User: What surface does this nanobody cover on its target, a gamma-glutamylcyclotransferase from Gammaproteobacteria?

Target: MRANVMENSYLFVYGTLRPRSGHEMSCWLAEKSHYIGAATLKGQLYQVSYYPALVAGNEWVLGDVYACPSDVWPHLDIFEEAVGLEPEYERHLTPILLATGQWLSAWVYWYQQPTTSLKPVVGGDWLTFVNVT

Starting nanobody: QVQLVESGGGLVQAGGSLRLSCAASGFPVFMLRVAWFRRAPGKEREFVAYIDQYGVTTEYTDSVKGRFTISRDHAKNTVSLQMNSLRPEDTAVYYCAKVTVRNPSNPDYWGQGTRVTVSA

Predicted starting complex, target first:
Amino acid sequence: MRANVMENSYLFVYGTLRPRSGHEMSCWLAEKSHYIGAATLKGQLYQVSYYPALVAGNEWVLGDVYACPSDVWPHLDIFEEAVGLEPEYERHLTPILLATGQWLSAWVYWYQQPTTSLKPVVGGDWLTFVNVT
Amino acid sequence: QVQLVESGGGLVQAGGSLRLSCAASGFPVFMLRVAWFRRAPGKEREFVAYIDQYGVTTEYTDSVKGRFTISRDHAKNTVSLQMNSLRPEDTAVYYCAKVTVRNPSNPDYWGQGTRVTVSA
Repeated sequence: MRANVMENSYLFVYGTLRPRSGHEMSCWLAEKSHYIGAATLKGQLYQVSYYPALVAGNEWVLGDVYACPSDVWPHLDIFEEAVGLEPEYERHLTPILLATGQWLSAWVYWYQQPTTSLKPVVGGDWLTFVNVT
Repeated sequence: QVQLVESGGGLVQAGGSLRLSCAASGFPVFMLRVAWFRRAPGKEREFVAYIDQYGVTTEYTDSVKGRFTISRDHAKNTVSLQMNSLRPEDTAVYYCAKVTVRNPSNPDYWGQGTRVTVSA
């Protein structure tokens, strides 16, 4: 059976799912998907704890894009707690800008809880933020 | 569909040890927040221990701190509860469950349970 992997198949990752994060889920994602390249989007990152939250905003947020087959998404939704009555994240198609200058629509996990008490990630780059100190 | 199966229960004398195991199917354990609960005879289920999907945050109920340790084994795809210095009041059916960060006391999925009996 042929999977329709080209429809709504891009994922933009900005936190623990990024390459070089060192987490098992990042390795799993890289094995299951095809890496496209570095990218940015408009938003605002906050530190939840050892993982970030992305919400609407006007800052450039650095990340990476994968092309993901259809069977990856249920696993991602479980990992991101994007199901149920009070999801931690929800995924939405979002314009992202590849480092090549091309615009793409990619799925992005947007944080759904309050951020008023959370520390902003200055510079919009989670991996740099957690590795500086 | 996450399915959770506990094993490792049994009869043990007070002061002894048991290692419980929770096998996950359908999903790698590094994708799941997992907690252990227990139900003693005549009582309601109570929280015992928790580990997040990153293996960074763990939590224990006060009565088991220092005696019980929760851990993950990615190769076996299990979450384990090492129970040391067991007491008769630890006698219960032990359940593993998938929980969420927002409602850690209200699991999404439960295992069937494994019985632990600690004799005086």

Expert: It covers a largely hydrophobic helical patch, including target Met25, Trp28, His75, Ile78 and Phe79, and loops bearing Tyr50, Tyr51, Glu81 and Glu88. CDR1 lies mainly on the helices, CDR2 by Phe79 and the tyrosines, and CDR3 along the acidic loop. Numbering is sequential along each chain, not by an antibody scheme. All structures and outcomes here are computed predictions, not laboratory measurements.

User: What does the binder edit R102N do?

Expert: Predicted affinity is lower, so the start remains the current lead. Arg102 in CDR3 rests against target Gln113 and hydrogen-bonds to it. Shorter asparagine may not reach as well, but the variant has no reliable pose to confirm that.

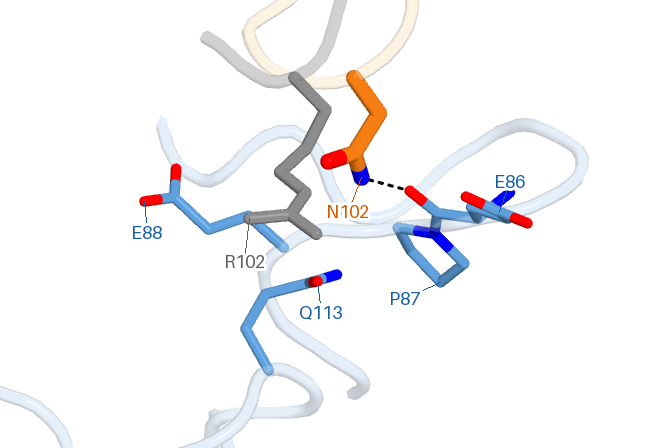
R102N near target Glu86, Pro87, Glu88 and Gln113, with the old side chain gray, the new one orange and target residues blue. Here and below, any dashes link polar atoms that lie close in one sampled model; the text goes by what most predictions agree on, which may be fewer bonds.

User: What about F27V, D52R and T100L together?

Expert: They underperform badly in silico and are dropped. Binder Phe27 lies against target His75 and Ile78, Thr100 meets target Glu81, and Asp52 has no stable partner. Lost aromatic packing could matter, but the variant's placement is uncertain and no edit can be singled out.

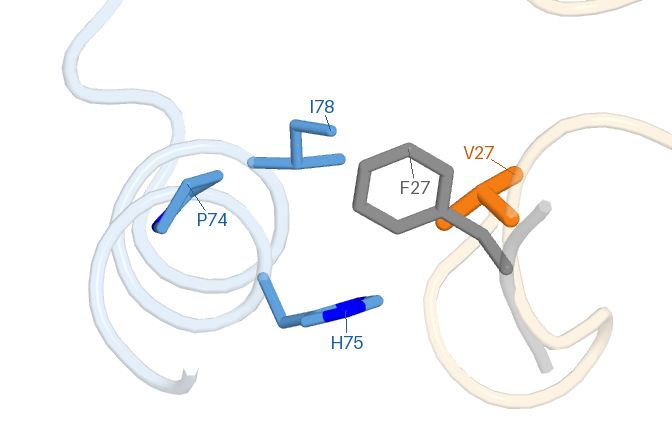
F27V beside target Pro74, His75 and Ile78.

User: And M31R, Y54I and T100H?

Expert: Predicted affinity is far lower, and none is kept. Binder Met31 nestles among target Met25, Trp28, His75 and Phe79. Binder Tyr54 hydrogen-bonds to target Thr16 and touches His23, Tyr51 and Phe79, while the third edit replaces a partner of target Glu81. A charge in Met31's hydrophobic surroundings is plausibly costly, though no dependable pose emerges.

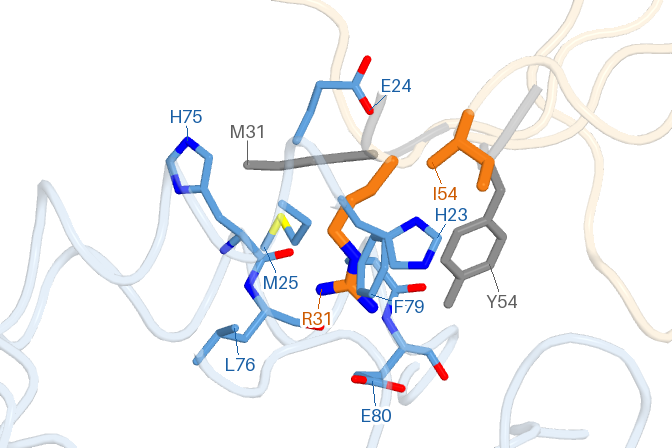
M31R and Y54I, laid onto the earlier design's pose, near target His23, Met25, His75 and Phe79.

User: How does M31L fare alone?

Expert: It also underperforms heavily in silico, with no trustworthy placement, so Met31 stays. Leucine is hydrophobic too, which suggests that the space between target Met25, Trp28, His75 and Phe79 suits methionine's flexible, unbranched shape.

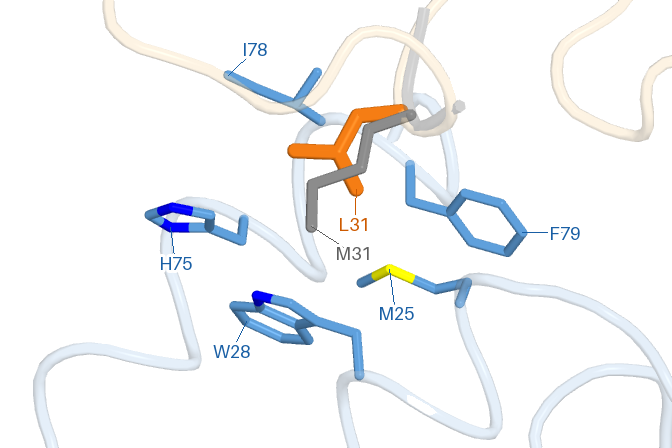
M31L among target Met25, Trp28, His75, Ile78 and Phe79.

User: What happens with V56F?

Expert: Predicted affinity falls, and valine is retained. Val56 in CDR2 leans on target Tyr50. A phenyl ring may crowd that spot, although its contacts cannot be assigned reliably.

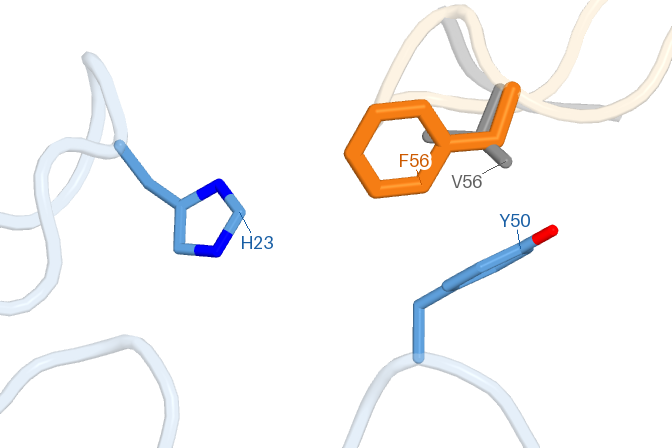
V56F near target His23 and Tyr50.

User: What comes of P28E, Q53R and Y54S?

Expert: Predicted affinity is far higher, making this the current lead. Like glutamine, binder Arg53 lies against target Phe79 and hydrogen-bonds to its backbone, but it adds a salt bridge to Glu88. Binder Ser54 gives up the tyrosine's contacts and meets target Tyr50, which binder Val56 leaves. Binder position 28 only grazes the target either way. The charge pair or the smaller residue at 54 may help, but this step doesn't separate them.

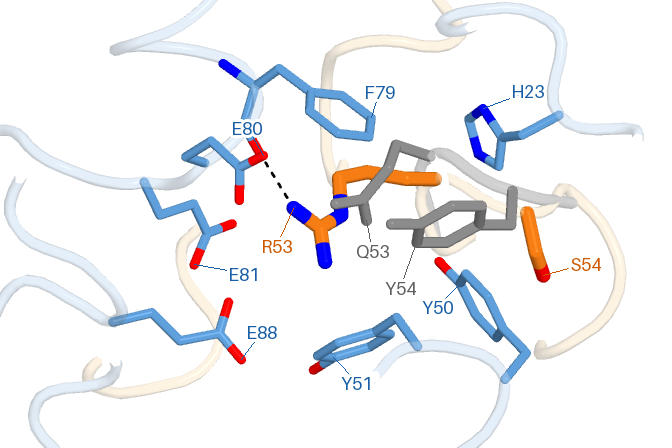
Y54S and Q53R near target Tyr50, Tyr51, Phe79 and Glu88.

User: From there, what about E28P, R53H and S54Y?

Expert: The combination underperforms by a wide margin in silico and is discarded. Binder His53 touches target Tyr51 and Phe79 but lacks the backbone hydrogen bond and salt bridge. Binder Tyr54 and Val56 regain their starting contacts, and Pro28 brushes target His75. Tyrosine's extensive contacts apparently don't guarantee a better design.

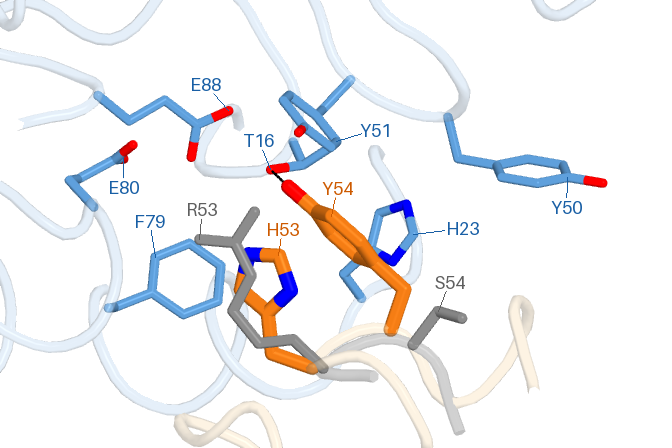
R53H and S54Y near target Thr16, His23, Tyr51, Phe79 and Glu88.

User: And G26E, R33L and N103V?

Expert: Predicted affinity drops sharply, so the current lead stands. Arg33 in CDR1 forms salt bridges with target Glu81 and Glu88 and a hydrogen bond with Tyr51, whereas leucine merely touches Glu81. Binder Val101 also replaces Thr100 in packing against that glutamate. Since binder positions 26 and 103 stay peripheral, losing arginine's polar network is the likeliest cause, though it isn't isolated.

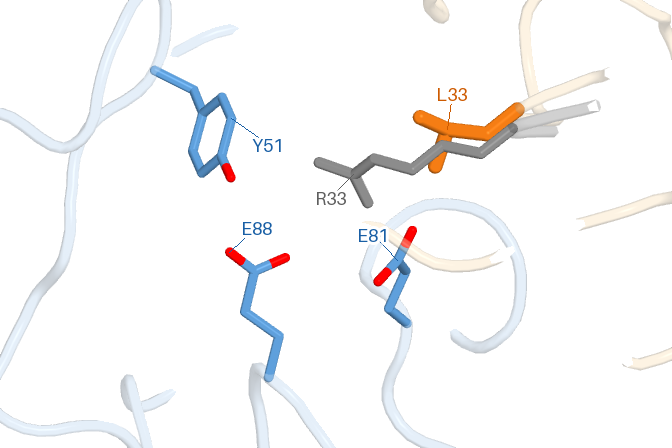
R33L beside target Tyr51, Glu81 and Glu88.

User: What does Y109L do?

Expert: It underperforms in silico and isn't kept. Neither residue at this CDR3 position holds a steady contact with the target, so the contacts don't explain the result.

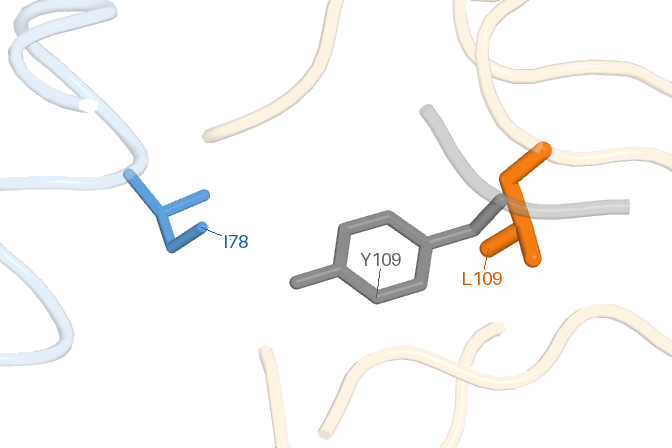
Y109L with target Ile78.

User: How about N103Y?

Expert: Predicted affinity is essentially unchanged, and Asn103 stays. Neither side chain engages the target consistently. Elsewhere, binder Lys98 gains a salt bridge to target Glu81, while binder Thr100 and Arg102 lose their packing against target Glu81 and Gln113, respectively. These shifts may cancel.

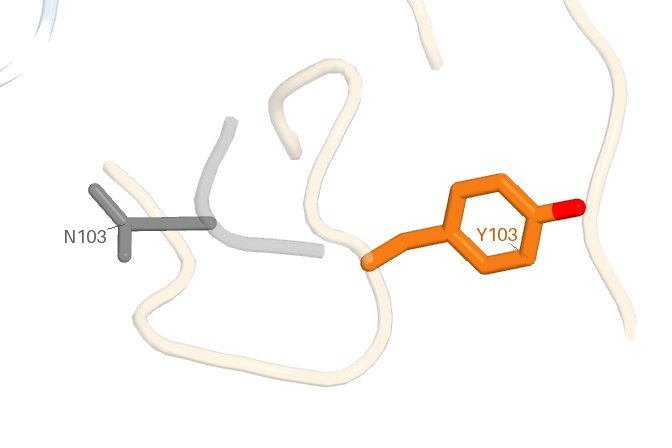
N103Y, with the old binder laid onto the new pose and no target residue close enough to draw.

User: What is the effect of R53Y?

Expert: Predicted affinity is lower, so arginine remains. Binder Tyr53 lies against target Tyr50 and Phe79 but forfeits the hydrogen bond to Phe79's backbone and the salt bridge to Glu88. Ring packing seems a poor substitute for those polar contacts.

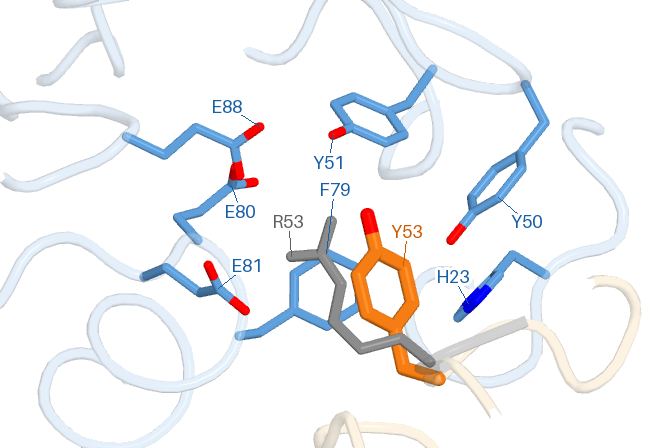
R53Y near target Tyr50, Phe79 and Glu88.

User: And F27L?

Expert: This edit underperforms the current lead in silico and is set aside. Binder Phe27 spans target His75 and Ile78, while leucine reaches only Ile78. A broad, flat ring probably covers this helical surface better.

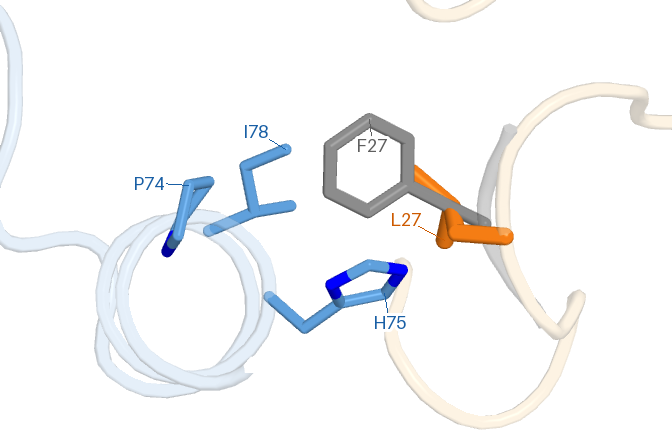
F27L beside target Pro74, His75 and Ile78.

User: What does R102N do on the current lead?

Expert: Here predicted affinity is higher, and the edit is carried forward. In this background, binder Arg102 has a salt bridge to target Glu86 and a hydrogen bond to Gln113. Asparagine trades these for a hydrogen bond to Glu86's backbone, still touching Gln113. The same edit hurts the starting design, so its effect appears to depend on the edits at binder positions 28, 53 and 54.

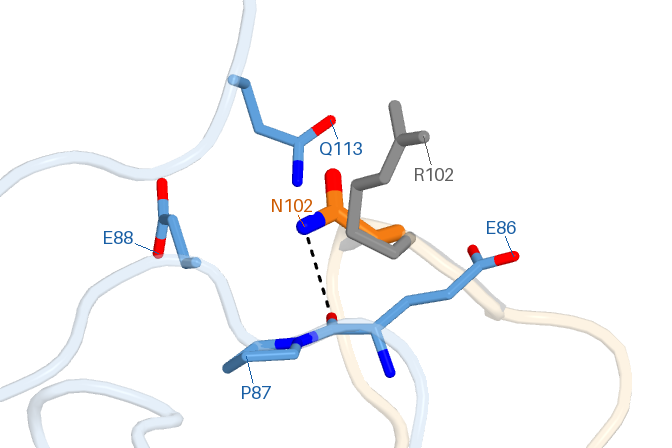
R102N near target Glu86, Pro87, Glu88 and Gln113.

User: What about F27Y, R53Q and S54D?

Expert: Together they outperform in silico, and this variant becomes the current lead. Binder Tyr27 preserves the packing against target His75 and Ile78. Binder Gln53 loses the salt bridge but keeps its packing and backbone hydrogen bond with target Phe79. Binder Asp54 touches target Tyr50 and hydrogen-bonds to it through its own backbone, and binder Asp52 now touches and hydrogen-bonds to Tyr50 too. That network may offset the lost charge pair, though no single edit can take the credit.

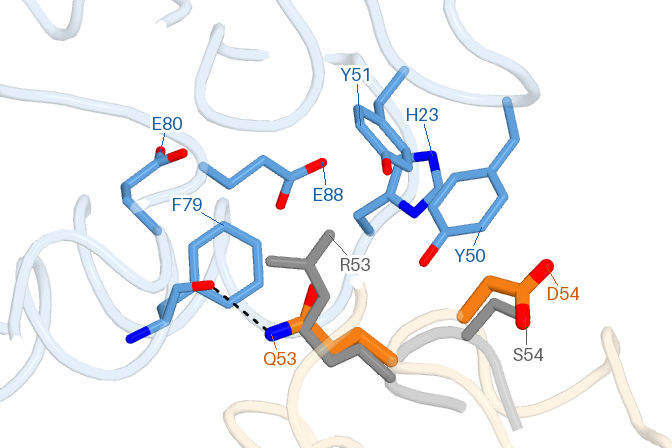
R53Q and S54D near target Tyr50, Tyr51, Phe79 and Glu88.

User: And F30H, M31Q and N103R?

Expert: Predicted affinity is much lower, and the edits are dropped. Binder Phe30 rests on target Glu24, Met25 and Trp28, beside binder Met31 on the helical patch, while Asn103 only skims target Glu86. Making both CDR1 residues more polar probably weakens hydrophobic packing, but the variant can't be placed with confidence.

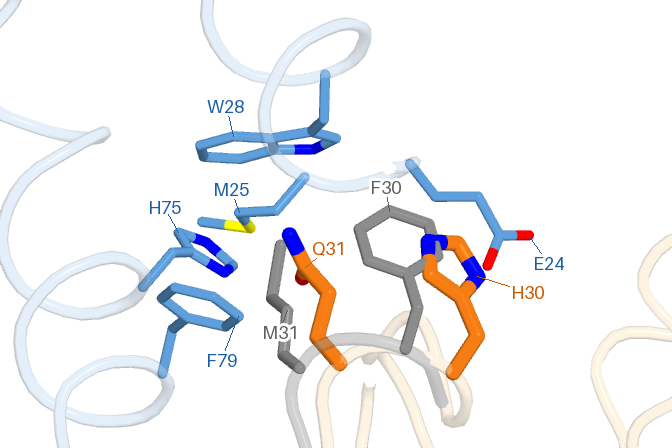
M31Q and F30H, laid onto the earlier design's pose, near target Glu24, Met25, Trp28, His75 and Phe79.

User: Which design ranks highest overall?

Expert: The one differing from the start by F27Y, P28E, Y54D and R102N. Its predicted affinity is far higher than the start's, and its interface is modelled with confidence.

Its sequence: QVQLVESGGGLVQAGGSLRLSCAASGYEVFMLRVAWFRRAPGKEREFVAYIDQDGVTTEYTDSVKGRFTISRDHAKNTVSLQMNSLRPEDTAVYYCAKVTVNNPSNPDYWGQGTRVTVSA

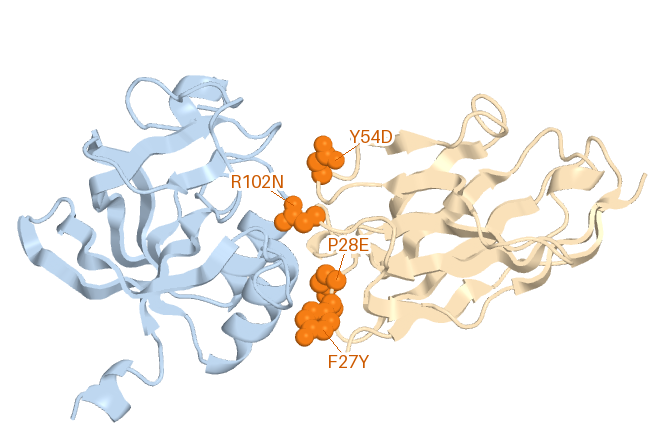
The whole final complex, with the target pale blue, the binder pale orange and side chains that differ from the start as orange spheres.

User: What does this target want from a binder?

Expert: On the helical patch, the predictions favor an aromatic ring at binder position 27, methionine at 31 and probably phenylalanine at 30. Facing target Glu81 and Glu88, they favor keeping the positive charge of binder Arg33.

In CDR2, they favor glutamine or arginine at 53, able to hydrogen-bond to the backbone of target Phe79. The better designs also put a small polar residue at 54 against target Tyr50, though that edit never appears alone. In CDR3, Asn102 is favored only in a suitable background.

The predictions argue against leucine or polar residues at binder position 31, aliphatic residues at 27, rings at 53, phenylalanine at 56 and leucine at 109.